# Side-chain changes in a minibinder against a KTSC domain-containing protein

The target is a KTSC domain-containing protein from Chatterjeevirus, or possibly one domain of it: MRDIIHSLEAEVWYNHFDITYRVRLFDNRTGEEYFFKYPVFSLKTSEDAMDKAYQDLASQWGTIL

The starting design is a 93-residue minibinder: PSKLELVLEAMTTLIEILENDDEGKVEILGDKPHALHRNHQVAMDDSASPAERERAINSMLRFQKDVLPLVERHFSSGDVKRFRRLVEEALAQ

Structure prediction before any mutation:
């Protein structure tokens, strides 16, 4: 299950309008997209935002599964 | 908590206060978002000198101090009280 989460493609960018990191996780197999945003000041790096998005998605899937 | 931690948590709290108010974002943040992001990057950069990091932290804190009266005038949530407390604690260090 964790390995499946990290098989999702990740894109991270900075949104200067609201000072957030934005993360898009994309499953090439199904075409599903998942979006997250995190205040820049709550994280050290954009890689932290990507890691947190994977963790949050895994948590959502654990609740469903 | 460190001065940096207080300043970062204050900024996060501020962004949450403004989250659904585009007019408040423009009025309070103005043209500062890129400068705030840049100061955050420097403050977190282990390769930056201690003096550069401290200036970045203090620049963010000065911004927070300057906008606090505007935030209090336009908003009245518990988050505003938390923002004030964090800014005051950071200034005391």
């Amino acid at each position: 299950m964790r390995d499946i989460i990290h098989s999702l493609e990740a894109e991270v960018w900075y949104n200067h309008f609201d000072i957030t990191y934005r993360v898009r996780l994309f499953d090439n197999r199904t075409g599903e997209e998942y979006f997250f945003k995190y205040p820049v000041f709550s994280l050290k790096t954009s890689e932290d935002a990507m890691d947190k998005a994977y963790q949050d998605l895994a948590s959502q899937w654990g609740t469903i599964l | 908590p460190s001065k940096l931690e207080l300043v970062l948590e204050a900024m996060t709290t501020l962004i949450e206060i403004l989250e659904n108010d585009d007019e408040g974002k423009v009025e309070i943040l103005g043209d500062k978002p890129h400068a705030l992001h840049r100061n955050h990057q420097v403050a977190m950069d282990d390769s930056a000198s201690p003096a550069e990091r401290e200036r970045a932290i203090n620049s963010m804190l000065r911004f927070q101090k300057d906008v606090l009266p505007l935030v209090e005038r336009h908003f009245s949530s518990g988050d505003v009280k938390r923002f004030r407390r964090l800014v005051e604690e950071a200034l005391a260090q």

The target site combines strand residues Y14, I19, T20, Y21, K37 and P39, helical residues V40, F41 and S42, and loop residues H16, F17, D18, L43 and K44. Much of it is aromatic or aliphatic, with charges at D18, K37 and K44. All structures and binding effects described here are computed predictions, with no experimental measurement behind them.

Each mutant is made from the best design so far, initially the starting design, and compared with it. Changes always refer to binder residues.

1. The predicted interaction of T12I+H34S loses strength against the starting design. In helix 1, the binder's T12 rests on target P39, whereas isoleucine meets target F41 and S42. In helix 3, serine replaces packing against target H16 with a hydrogen bond, and the binder's H37 gains a hydrogen bond to target Y21. These contacts do not readily explain the loss, and neither change is kept.

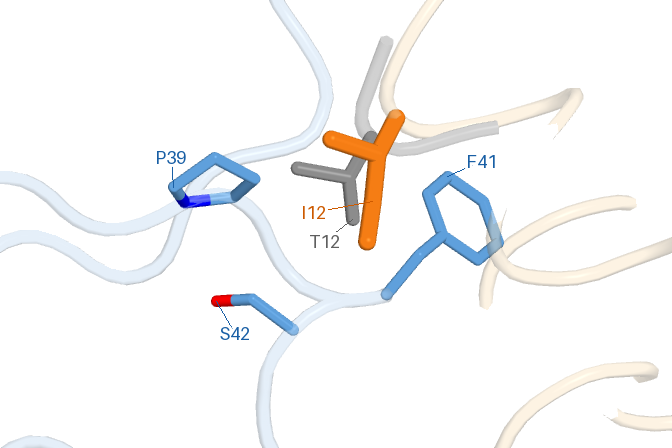
T12I beside target P39, F41 and S42, with the old side chain gray, the new one orange and target residues blue. The close-ups each come from a single predicted structure, whose polar contacts are dashed; the text goes by what most predictions agree on, which may be fewer bonds.

2. P33E+L36I+M44F is expected to weaken binding greatly. The binder's P33 lies against target H16 and I19 and makes a backbone hydrogen bond to target Y14. Its L36 grazes target I19 and F41, and its M44 lies along target K44. The mutant cannot be placed reliably, so its contacts are unknown. A charged glutamate may suit the proline's partly nonpolar niche poorly. All three changes are dropped.

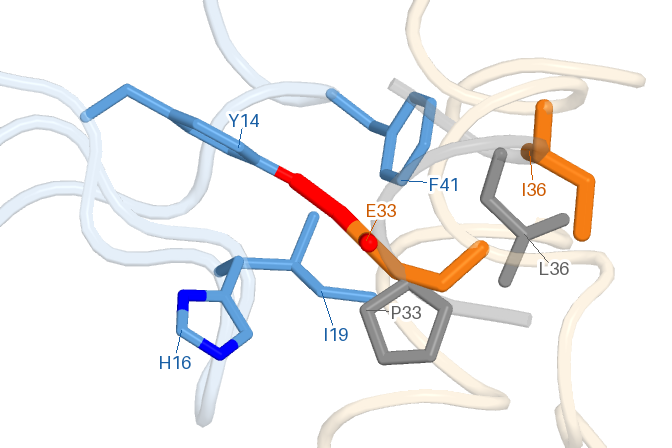
P33E and L36I with target Y14, H16, I19 and F41.

3. The short version of the prediction for T12Q+I15Y: likely much worse binding. The binder's T12 and I15, both compact and beta-branched, touch target P39 and I19 respectively. No dependable complex emerges with the longer replacements, which may crowd helix 1 against the target. The pair is discarded.

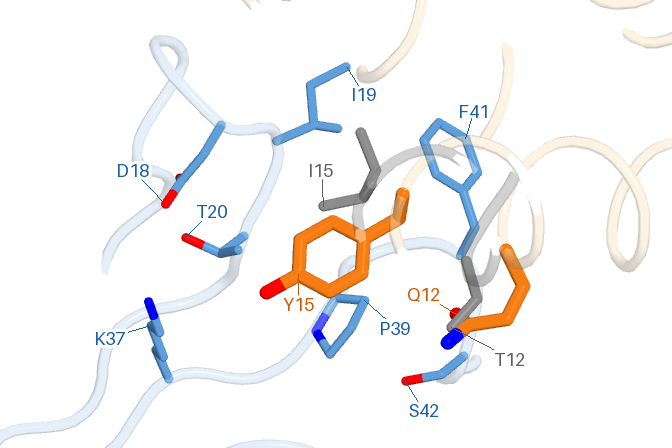
T12Q and I15Y near target I19, K37, P39 and F41.

4. L8A+H34S is predicted to bind far more weakly than the best design so far. The binder's L8 joins its M11 and M60 around target F41, while its H34 touches target H16. The mutant's position is uncertain, but alanine plausibly leaves the F41 ring less well covered. Neither change is retained.

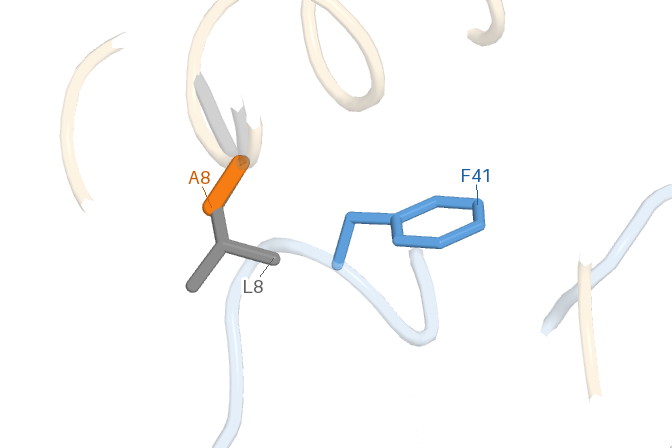
L8A beside target F41, overlaid on the earlier design's pose.

5. The modelled interaction of H40Y+M44S loses strength against the best design so far. The binder's H40 hydrogen-bonds to the backbone of target V40 and L43. Tyrosine preserves packing against target V40 and F41 but keeps only the L43 bond, and serine gives up methionine's contact with target K44. Elsewhere, binder I15 and L29 leave target I19, binder P33 loses its bond to target Y14, and binder K25 nears the like-charged target K37. New contacts from binder T12 to target S42 and binder H37 to target Y14 apparently do not compensate. The mutant is set aside.

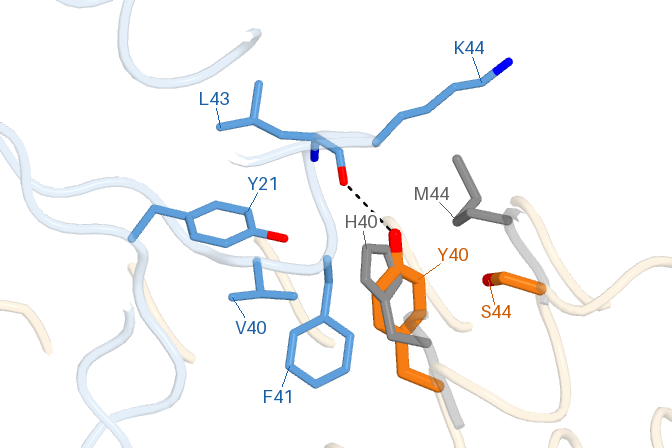
H40Y and M44S with target Y21, V40, F41, L43 and K44.

6. T12L+M44Q is expected to weaken binding sharply. The original residues contact target P39 and K44 respectively, and the mutant has no trustworthy bound arrangement. Leucine may be too bulky for threonine's place, although its effect cannot be separated from that of glutamine. Both are dropped.

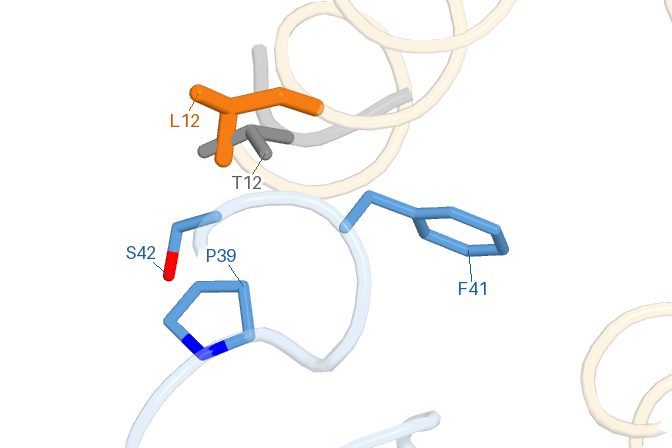
T12L near target P39, F41 and S42.

7. For L8A+M11V+H40V, the predicted result is much worse binding. All three original residues touch target F41, and the histidine also bonds to the target backbone. The new contacts cannot be assigned, but smaller side chains probably cover the ring less well, and valine has no side-chain hydrogen-bonding group. None is kept.

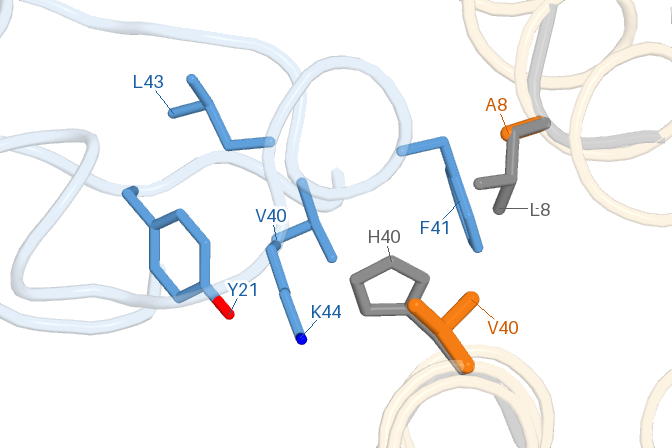
H40V and L8A overlaid on the earlier pose, near target V40, F41 and L43.

8. K25M+H37M is predicted to show far weaker binding than the best design so far. In helix 2, the binder's K25 lies against target F17 and D18, while its H37 in helix 3 meets target Y14 and V40. The mutant finds no convincing placement. Losing a positive charge near an aspartate, or a ring beside a tyrosine, could be responsible. The pair is discarded.

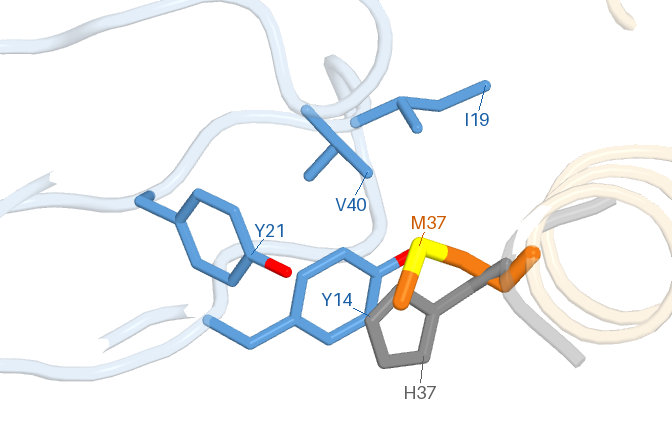
H37M with target Y14, I19, Y21 and V40.

9. The predicted interaction of I15V+L36F+D46M loses a great deal of strength. Beforehand, binder I15 contacts target I19, binder L36 skims target I19 and F41, and the binder's loop residue D46 just reaches target K44. Without a reliable model of the mutant complex, the contacts cannot identify the cause. The starting design remains in place.

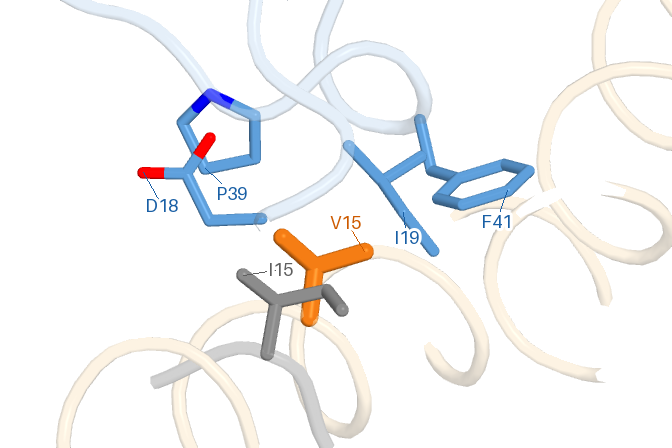
I15V overlaid on the earlier pose, with target D18, I19, P39 and F41.

10. L8M+L36K+M44Q is expected to weaken binding greatly. The two binder leucines border target F41, and the methionine contacts target K44. Where the mutant would sit is unclear, but lysine at position 36 could bring an unpaired charge beside the nonpolar target I19 and F41. These changes are dropped.

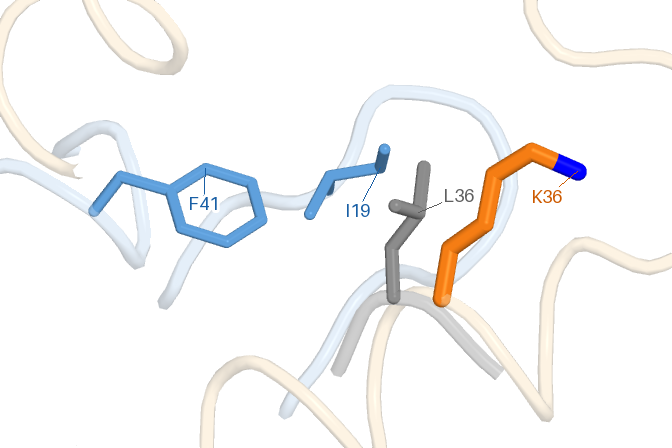
L36K overlaid on the earlier pose, with target I19 and F41.

11. The short version of the prediction for L8G+H37W: likely far worse binding. Glycine removes a side chain that touches target F41 and also tends to destabilize helices. Tryptophan puts a larger ring system where histidine meets target Y14 and V40. Either could explain why no clear binding mode appears, and neither is retained.

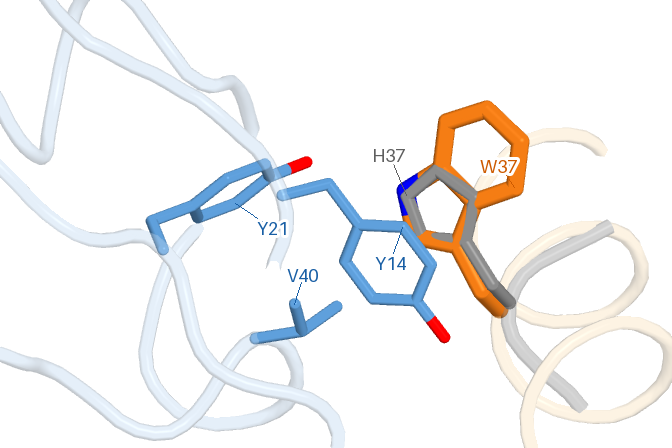
H37W beside target Y14, Y21 and V40.

12. P33G+H37Y is predicted to bind much more weakly than the best design so far. Both original residues engage target Y14, and the mutant's contacts are unresolved. Glycine lacks the ring that fits against target H16 and I19 and may loosen helix 3, while tyrosine's share of the loss is unknown. The pair is set aside.

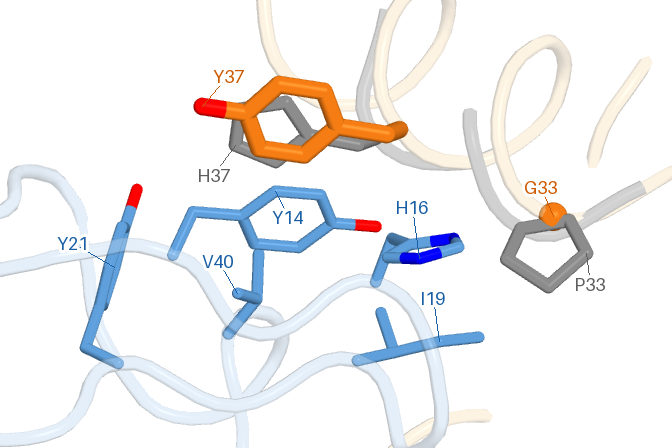
H37Y and P33G overlaid on the earlier pose, with target Y14, H16, I19, Y21 and V40.

13. The computed interaction of E19Q+P33Y falls far below that of the best design so far. The binder's E19 forms a salt bridge with target K37, which neutral glutamine cannot reproduce. Tyrosine may also fit poorly in the proline's place beside target H16 and I19. No dependable structure is available to check either idea, and both changes are dropped.

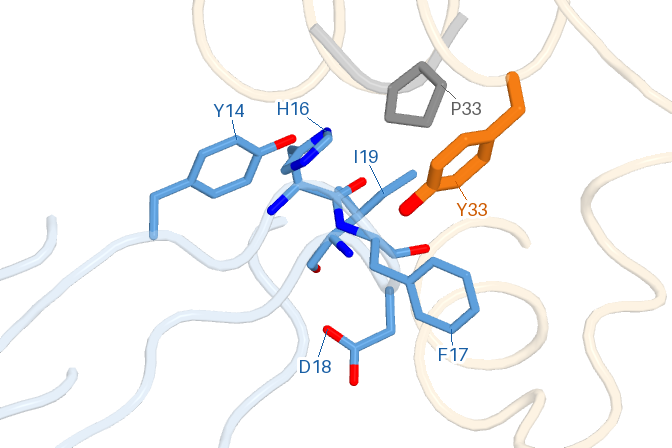
P33Y overlaid on the earlier pose, near target Y14, H16, F17 and I19.

14. K25R+H34D is expected to improve binding. Arginine keeps lysine's contact with target D18 and trades packing against target F17 for a hydrogen bond to its backbone. Aspartate hydrogen-bonds to target Y14 and H16, where histidine only rested against H16. Binder H37 also gains a bond to target Y21, as in mutant 1. The guanidinium donor and carboxylate acceptor plausibly anchor this region, though their contributions are not separated. Both changes are carried forward.

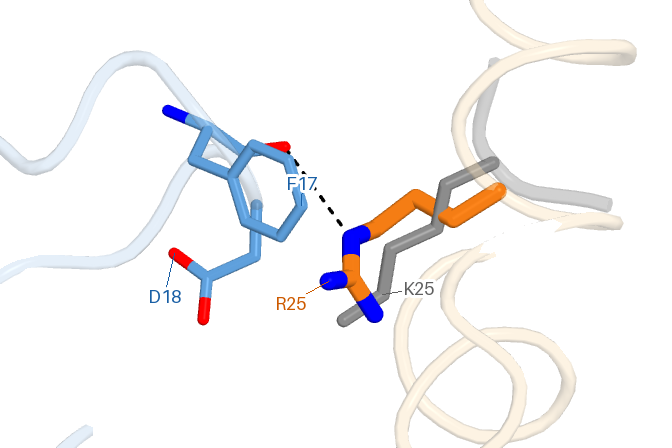
K25R with target F17 and D18.

15. For D34A+D46S, the predicted result is much worse binding. In the best design so far, binder D34 bonds to target Y14 and H16, and binder D46 now forms a salt bridge with target K44. The mutant cannot be positioned with confidence, perhaps because it lacks both carboxylates. The two aspartates stay.

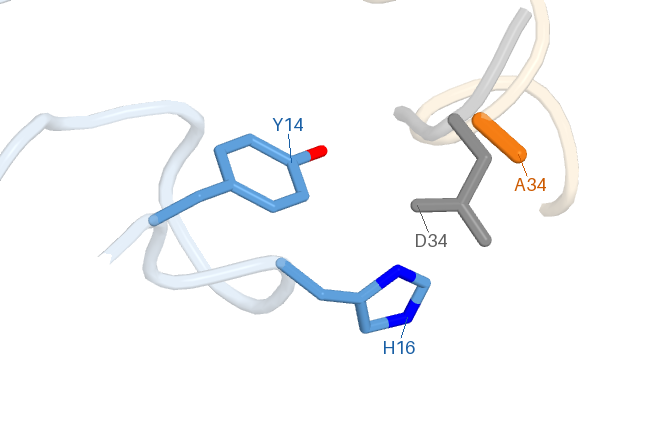
D34A overlaid on the earlier pose, with target Y14 and H16.

16. I15V+L29Y+H37F is predicted to show stronger binding than the best design so far. Binder I15 by now touches target I19, P39 and F41, and valine keeps the latter two. Tyrosine takes over leucine's contact with target I19, while binder L36 loses its own. Phenylalanine still meets target Y14 and V40 and replaces the hydrogen bond to target Y21 with packing, suggesting that a nonpolar ring suits this patch. I15V also occurs in the unfavorable mutant 9, so only the combination can be credited. All three changes are kept.

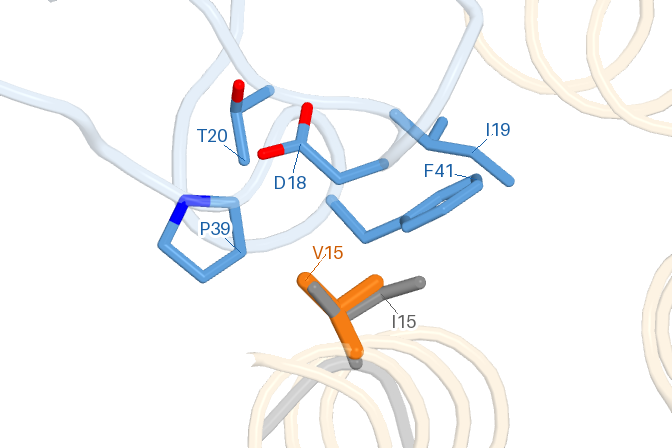
I15V near target D18, I19, T20, P39 and F41.

The best design overall is I15V+K25R+L29Y+H34D+H37F, predicted to bind far better than the start: PSKLELVLEAMTTLVEILENDDEGRVEIYGDKPDALFRNHQVAMDDSASPAERERAINSMLRFQKDVLPLVERHFSSGDVKRFRRLVEEALAQ

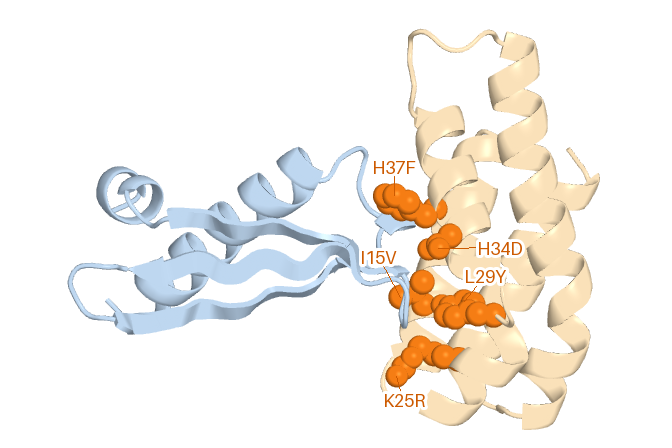
The whole final complex, with the target pale blue, the binder pale orange and side chains that differ from the start as orange spheres.

The predictions favor a binder that surrounds target F41 with nonpolar side chains, here L8, M11, V15, L36 and M60, and sets a compact T12 against target P39. They favor a phenyl ring at binder position 37 against target Y14, Y21 and V40, with binder P33 and Y29 covering target I19. Polar groups complete the interface. Binder R25 bonds to the backbone of target F17, binder D34 to target Y14, and binder H40 to the backbone of target V40 and L43. The binder's acidic E19 and D46 pair with target K37 and K44, and its M44 lies along the latter lysine.

Because every mutant combines changes, the cautions are inferences. The predictions disfavor combinations that shrink the binder's L8, enlarge its T12, replace its P33, H40 or M44, or remove its interface carboxylates. Ring character alone is no guarantee at binder position 37, where the mutants carrying tyrosine or tryptophan are both predicted to bind far more weakly.